How does a small protein grip a surface where nonpolar patches lie among charged and polar groups? This site on a flavin reductase like domain-containing protein from Alphaproteobacteria mixes proline, phenylalanine and aliphatic side chains with carboxylates, histidines and strand backbone. Covering nonpolar surface is generally favorable, but polar groups that lose their water need new partners.

Target sequence: MSIDPREFRDALGNFATGITVVTTLCHDGNPIGVTINSFASVSLEPPLVLFSLKTDSPLSDFFLTQDHFNICILSETQEKVSNLFAGREENKFDQVEWGFGENGCPSLKGTLAVLECKRAEAHIGGDHTIFVGEVTRIEMEENGGPLLYYKGGYKTF

The starting design, a 72-residue minibinder: QKRVRINPKDIRKIKISIVRIDGRLYLYIIILLQDKNGNKYYVIIRIDLDDDGDDDDIDYEISVYDYDDFYQ

Here is the predicted structure of the unmutated complex.
Amino acid sequence: MSIDPREFRDALGNFATGITVVTTLCHDGNPIGVTINSFASVSLEPPLVLFSLKTDSPLSDFFLTQDHFNICILSETQEKVSNLFAGREENKFDQVEWGFGENGCPSLKGTLAVLECKRAEAHIGGDHTIFVGEVTRIEMEENGGPLLYYKGGYKTF
Amino acid sequence: QKRVRINPKDIRKIKISIVRIDGRLYLYIIILLQDKNGNKYYVIIRIDLDDDGDDDDIDYEISVYDYDDFYQ
């Protein structure tokens, strides 16, 4: 008696989330990023957060082996950014405004917040790898509302 | 045990990282290669470091990825 995957996704869709883009660098210095809504806080002391990726994704090996990554919390104006980093388009970083954070990883402009992270331990959760990051720096925007995801669609306030 | 042929002339960059997954320690060797046709790819070797220190057999896995798998 297994849970139907569609029913599982539908149930999870009732839990509204924000949207993030998690970024790091390829080993040749090129930026990479991926849209994630599995972001969660973990701890205040030390300040820890998490996200997960499919273990068989090539991105998982890079996020496992880079010392740093950034979590960019998207604003209400960034639905196109969310779709861009969820897809397979080439040259994603040519289509957005971005710069390097203090930790050397990409920070997207126009976000509500950027959490600069040091890679901590990882964990296996079924077919996903859970990445824990220790937050070392925070940038926040003073104004703006979040991009939300609810029942398979984007929402704003 | 997986084997991959590497032409040393194709190697562009090697990075080594130590990674902890579920409390278990791994050594990652990441090799960026470019063949004579200009195609870039990665060979990633993961070595399990938590075996006993006297074992001559090394548990490892090899993954091969096209460069574009990471840029998309």

All structures here are computed, and every binding outcome is inferred from them rather than measured. Each candidate is made from the best design so far and compared with it, and mutations carry forward only when they improve on it.

## Candidate 1: I30T

Is I30T likely to be harmful to binding?

Prediction: No, likely neutral. On the binder's second strand, I30 rests against target H27 and T65. The smaller, polar threonine reaches only H27. Elsewhere, binder K40 gains a salt bridge to target D28 while binder K13 loses its hydrogen bond to the target backbone, so gains may offset losses.

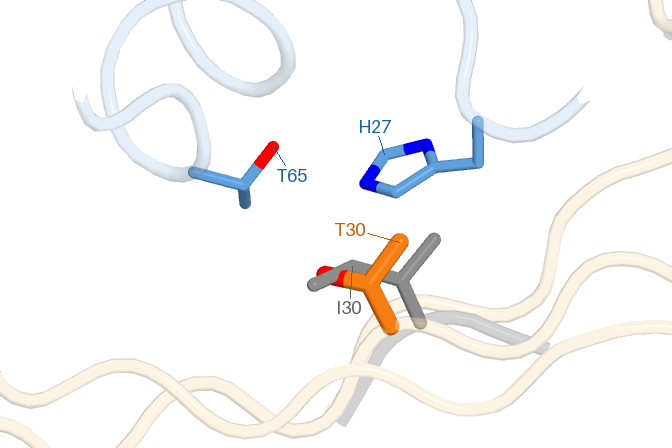
I30T beside target H27 and T65, with the old side chain gray, the new one orange and target residues blue. Only one of the repeated predictions is pictured each time, with dashes for its possible hydrogen bonds; some don't hold up in repeat predictions, and the text doesn't count them.

## Candidate 2: I44H

What is the binding consequence of I44H?

Prediction: None. Histidine on the third strand keeps isoleucine's contact with target D61 and adds a hydrogen bond to it. Binder Y65 loses its own bond to D61, however, which suggests that the carboxylate merely changes partners.

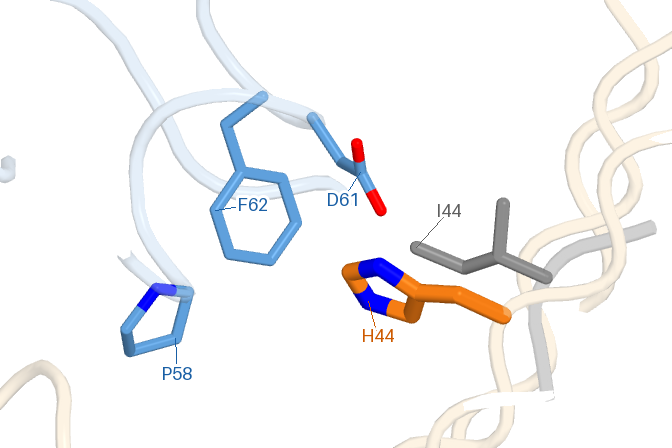
I44H with target P58, D61 and F62.

## Candidate 3: K13R and Y71S

Are K13R and Y71S together a help, a hindrance, or neither for binding?

Prediction: Neither, really. On the first strand, arginine lies against target H27, whose backbone the lysine hydrogen-bonds. In the binder's helix, serine gives up tyrosine's contact with target N30. Neither original interaction seems essential here.

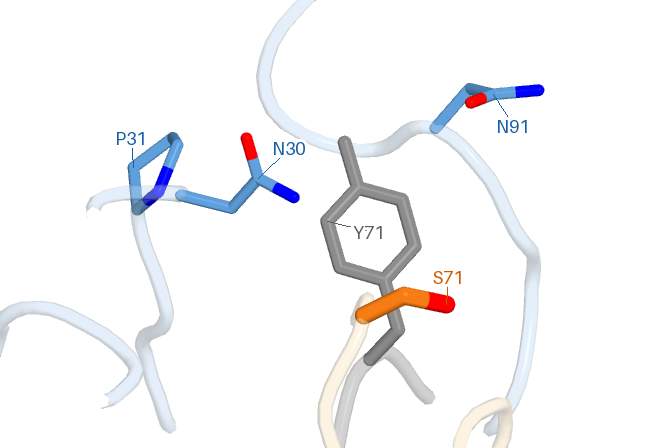
Y71S with target N30, P31 and N91.

## Candidate 4: Q1G, I18L and R20E

What do Q1G, I18L and R20E do to affinity for the target?

Prediction: They leave it about the same. Binder positions 1 and 18 make no lasting target contact before or after. First-strand R20 leans on target E121 and shares a backbone hydrogen bond with target A122, whereas glutamate only grazes A122. Even with a charge reversal near E121, the arginine appears dispensable.

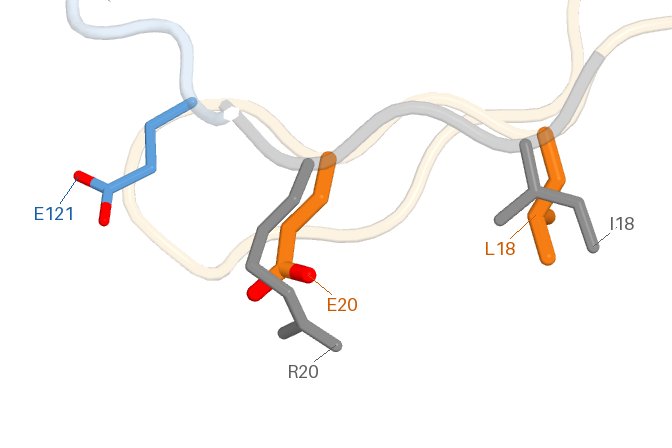
R20E and I18L with target E121.

## Candidate 5: D22V

If we swap in D22V, does the binder hold onto the target any differently?

Prediction: Yes, it loses hold, and by a large margin. The binder's loop residue D22 pairs backbone to backbone with target A122, touches and hydrogen-bonds H123, and bonds to the backbone of I124. With valine, the binder cannot be placed reliably on the target. A plausible cause is that valine's side chain cannot make hydrogen bonds.

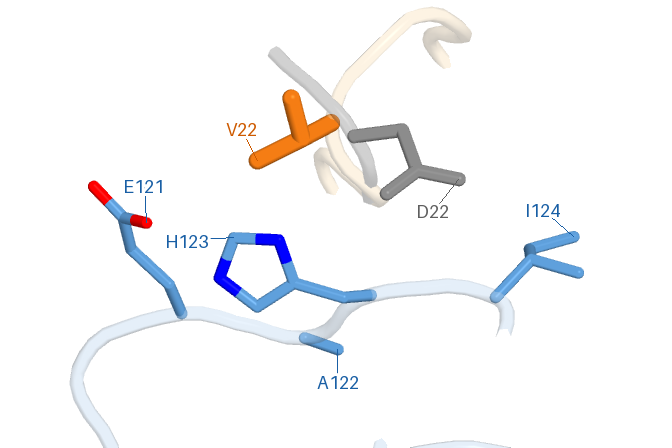
D22V with target E121, A122, H123 and I124.

## Candidate 6: D22S

Would you keep D22S or drop it?

Prediction: Either way; modelled binding doesn't shift. Serine loses the contacts with target H123 but preserves the hydrogen bonds to the backbone of A122 and I124. A small polar side chain that reaches the backbone therefore seems to matter more than negative charge.

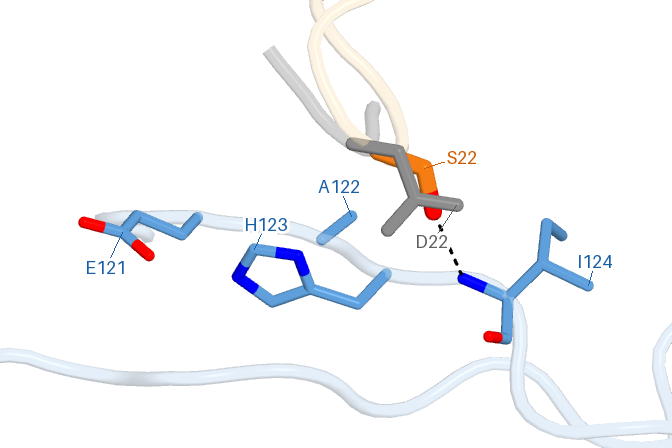
D22S with target E121, A122, H123 and I124.

## Candidate 7: Q1G, R3S and Y71L

Are Q1G, R3S and Y71L likely to harm binding?

Prediction: No, likely neutral. Binder loop positions 1 and 3 stay out of the interface. Leucine at 71 leaves target N30 and only brushes E89 and K92. A salt bridge appears between binder K40 and target D28, again without a net predicted gain.

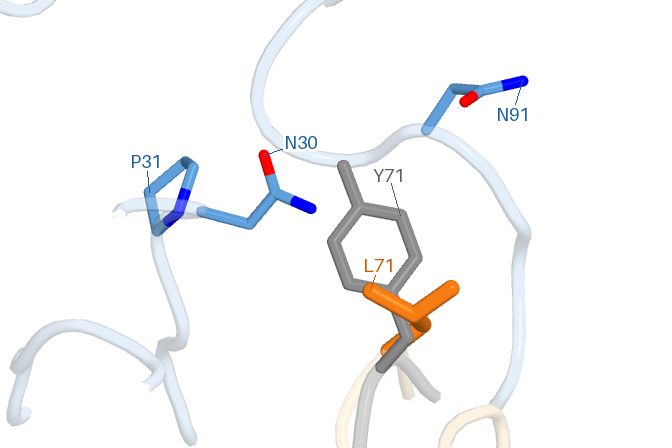
Y71L with target N30, P31 and N91.

## Candidate 8: D22L and I44K

Which word describes the binding consequence of D22L with I44K?

Prediction: Decline, and a steep one. No dependable bound arrangement emerges, so we cannot tell whether lysine pairs with target D61, which isoleucine touches. Leucine, like valine, cannot replace aspartate's side-chain hydrogen bonds to target H123 and I124. That makes D22L the likelier culprit, although the mutations are not separated.

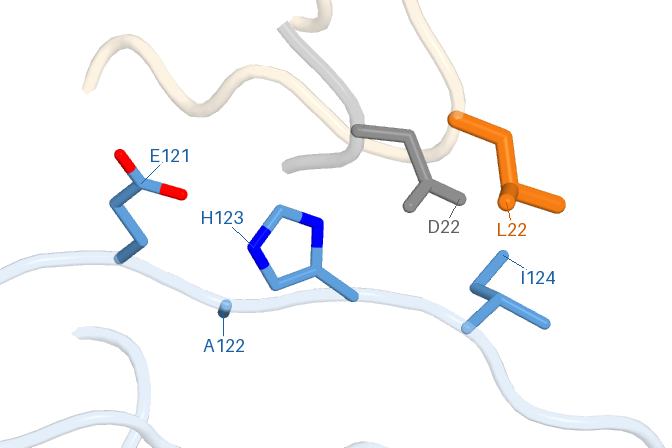
D22L with target E121, A122, H123 and I124.

## Candidate 9: F70V

What is the verdict on F70V: a help, a hindrance, or neither?

Prediction: A help. In the binder's helix, F70 sits against target P58 and F62. Valine retains F62, and binder K13 now rests on target H27. The smaller nonpolar group may let the helix settle more comfortably, though the contacts alone do not explain the gain. F70V carries forward.

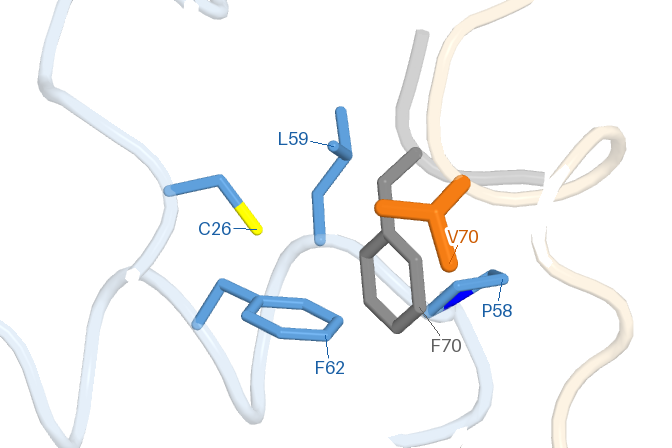
F70V with target C26, P58, L59 and F62.

## Candidate 10: D22S alongside V70

What does D22S do to affinity now that the binder carries V70?

Prediction: Leaves it alone. Serine again keeps the bonds to the target backbone at A122 and I124 while letting go of H123. Binder K15 and S17 also lose hydrogen bonds, at no evident cost. With nothing gained, D22 stays.

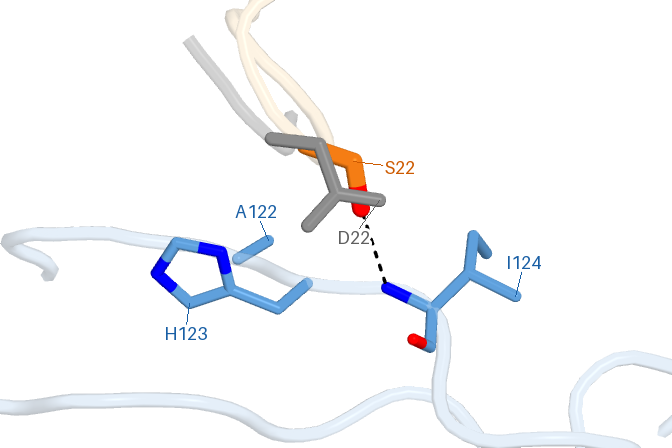
D22S with target A122, H123 and I124.

## Candidate 11: Y71Q

With Y71Q, does the binder hold on any differently?

Prediction: Not really; same as before. In the best design so far, Y71 lies across target C26, N30 and I32 and hydrogen-bonds D28. Glutamine only skims this patch. A new bond from the backbone of binder Q72 to target K92 may partly compensate.

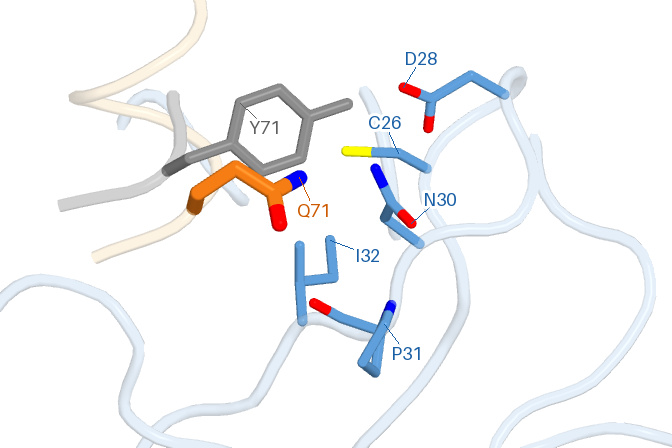
Y71Q with target C26, D28, N30, P31 and I32.

## Candidate 12: I44V

Should I44V be kept or dropped?

Prediction: Keep it; computed binding improves. Isoleucine here touches target D61 and F62. Valine, one carbon smaller, touches only D61, while binder Y65 comes into contact with F62. Trimming one side chain may make room for another to fit. V44 joins V70 in the best design so far.

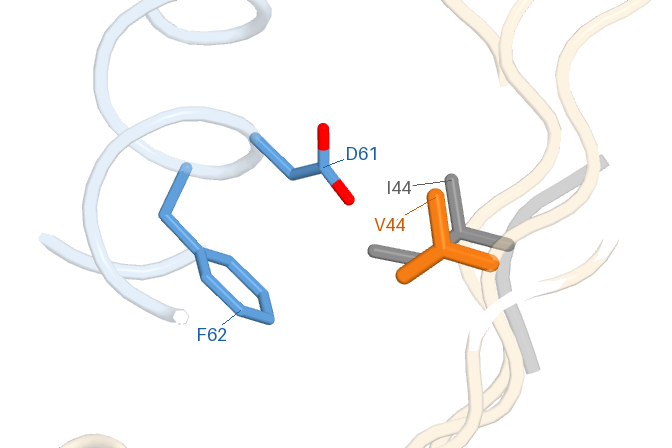
I44V with target D61 and F62.

## Candidate 13: S63K

Is S63K likely to be harmful to binding?

Prediction: No, likely neutral. Serine on the fourth strand hardly reaches target D61, while the longer lysine forms a salt bridge with it. The attraction may only repay the cost of shedding water and restraining a flexible side chain. The mutation is not carried forward from this candidate.

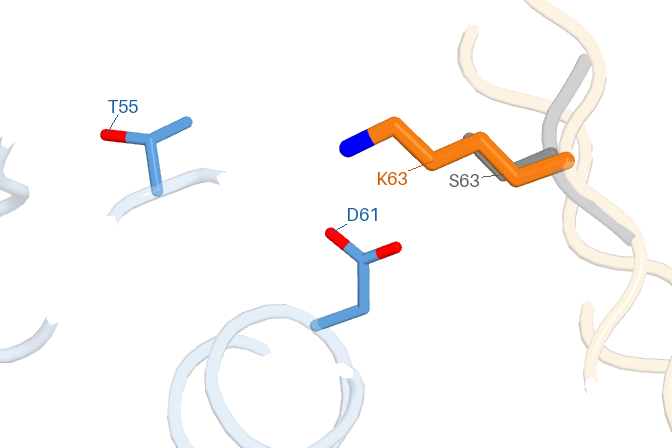
S63K with target T55 and D61.

## Candidate 14: Y42W and Y71F

What follows for binding from Y42W with Y71F?

Prediction: Improvement. Tryptophan on the third strand keeps target F62 and exchanges H27 for C26. Phenylalanine at 71 still covers target C26, N30 and I32. The tyrosines' hydrogen bonds to target D28 disappear, and binder D69 gains contact with target P58. Aromatic coverage around C26 may be worth more than those bonds, but neither mutation can be credited alone. Both carry forward.

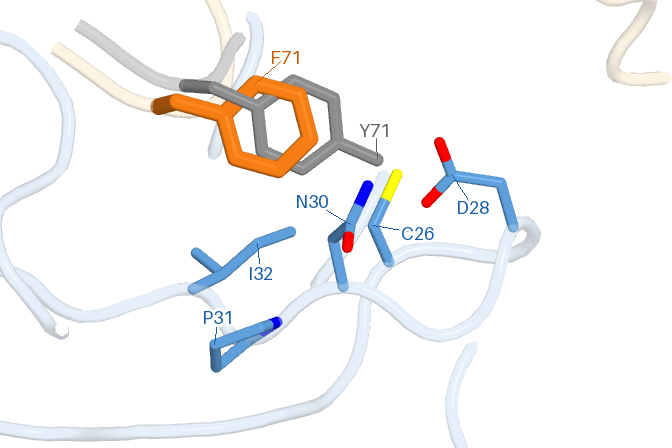
Y71F with target C26, D28, N30, P31 and I32.

## Candidate 15: L33V

Does L33V count as a help, a hindrance, or neither for binding?

Prediction: Neither, really. This second-strand position has no consistent target contact with either side chain, which probably explains the indifference. Binder V70 picks up target I32 without apparent benefit.

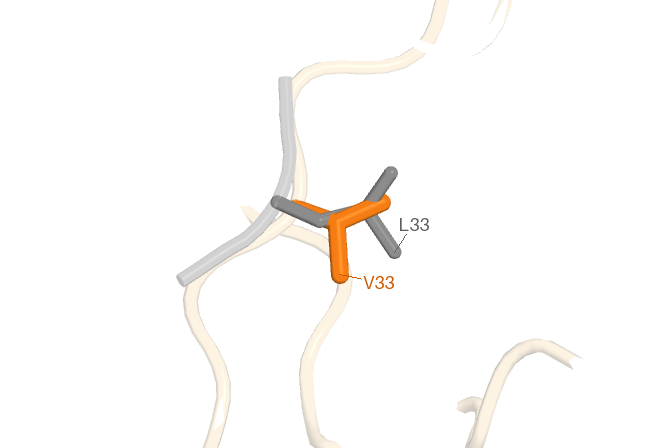
L33V, with no target residue near enough to be drawn.

## Candidate 16: W42Y and F71L

What do W42Y and F71L do to affinity?

Prediction: They reduce it. Tyrosine at 42 touches target C26 and F62, as tryptophan does, and adds H27. Leucine at 71 keeps target C26 but loses N30 and I32. Reduced coverage there could contribute, yet earlier designs tolerate serine, leucine and glutamine at 71, so losing tryptophan may matter as much or more. W42 and F71 stay.

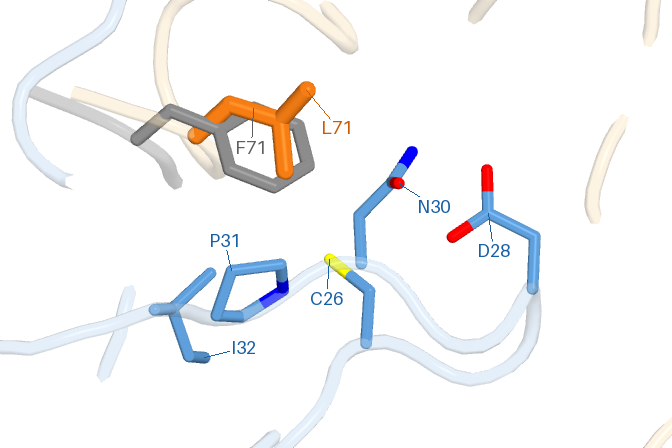
F71L with target C26, D28, N30, P31 and I32.

## Candidate 17: S63K, D68S and Q72T

If we swap in S63K, D68S and Q72T, does the binder's hold change?

Prediction: Yes, it is expected to hold on better. K63 turns a glancing contact with target D61 into a salt bridge. D68S removes a negative charge from the binder's helix close to target E90. At the binder's tip, threonine gives up glutamine's hydrogen bond to target R88 but rests against both R88 and E90. Relief of charge repulsion is a reasonable explanation, since S63K alone is neutral in an earlier design, but the individual contributions are unresolved. All three carry forward.

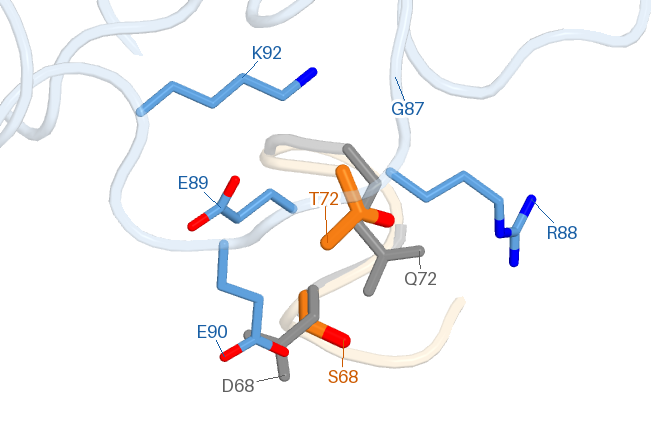
Q72T and D68S with target G87, R88, E89, E90 and K92.

## Candidate 18: Y65W

Would you keep Y65W or drop it?

Prediction: Drop it; modelled binding suffers. On the fourth strand, tryptophan preserves tyrosine's contact with target P58 and hydrogen bond to D61, and also reaches S57. Binder T72 meanwhile loses touch with target E90. The larger ring may disturb the fit, but the contacts give no clear reason.

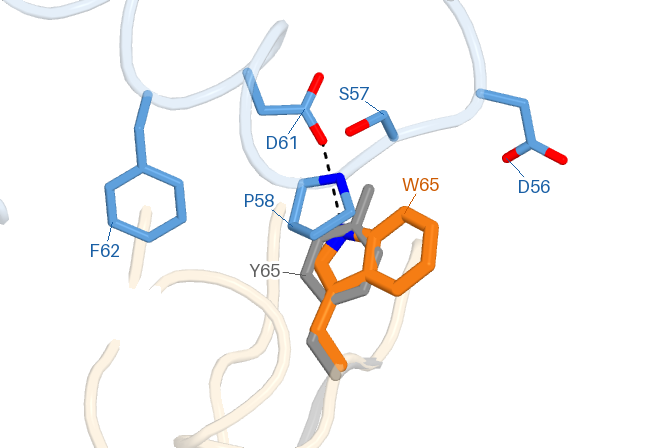
Y65W with target D56, S57, P58, D61 and F62.

## What this target wants from a binder

The best design overall is candidate 17, which carries Y42W, I44V, S63K, D68S, F70V, Y71F and Q72T. It is predicted to bind far better than the starting design, and its interface is modelled with confidence.

Final sequence: QKRVRINPKDIRKIKISIVRIDGRLYLYIIILLQDKNGNKYWVVIRIDLDDDGDDDDIDYEIKVYDYSDVFT

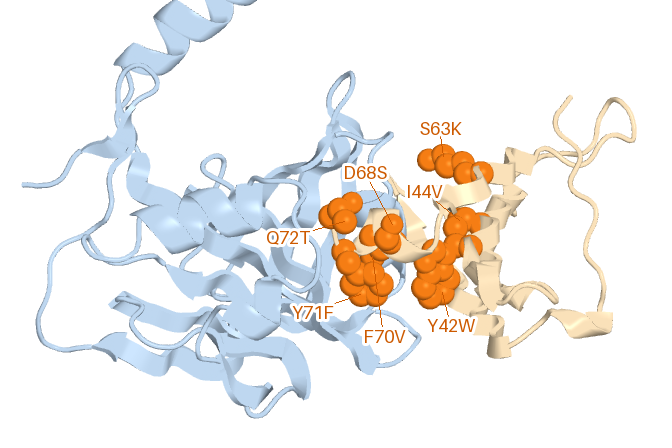
The whole final complex, with the target pale blue, the binder pale orange and side chains that differ from the start as orange spheres.

The predictions favor a small hydrogen-bonding side chain at binder position 22, facing the target backbone from A122 to I124. Aspartate and serine both serve. Nearby, binder V19 and I21 supply nonpolar contact with target L64, though neither is varied.

Around target P58, D61 and F62, the predictions favor modest size: valine at binder positions 44 and 70, and tyrosine over tryptophan at 65. Around target C26, they favor the aromatic pair W42 and F71, which extend the binder's coverage to target F62 and I32 respectively. Toward the acidic target residues D61 and E90, they favor a combination of lysine at 63, uncharged serine at 68 and threonine at 72.

The main thing to avoid is a branched nonpolar side chain at binder position 22, followed by extra bulk near target P58 and exchanging the W42 and F71 pair for tyrosine and leucine. An added hydrogen bond or salt bridge to target D61 brings no predicted gain on its own, so judge each new contact together with what changes around it.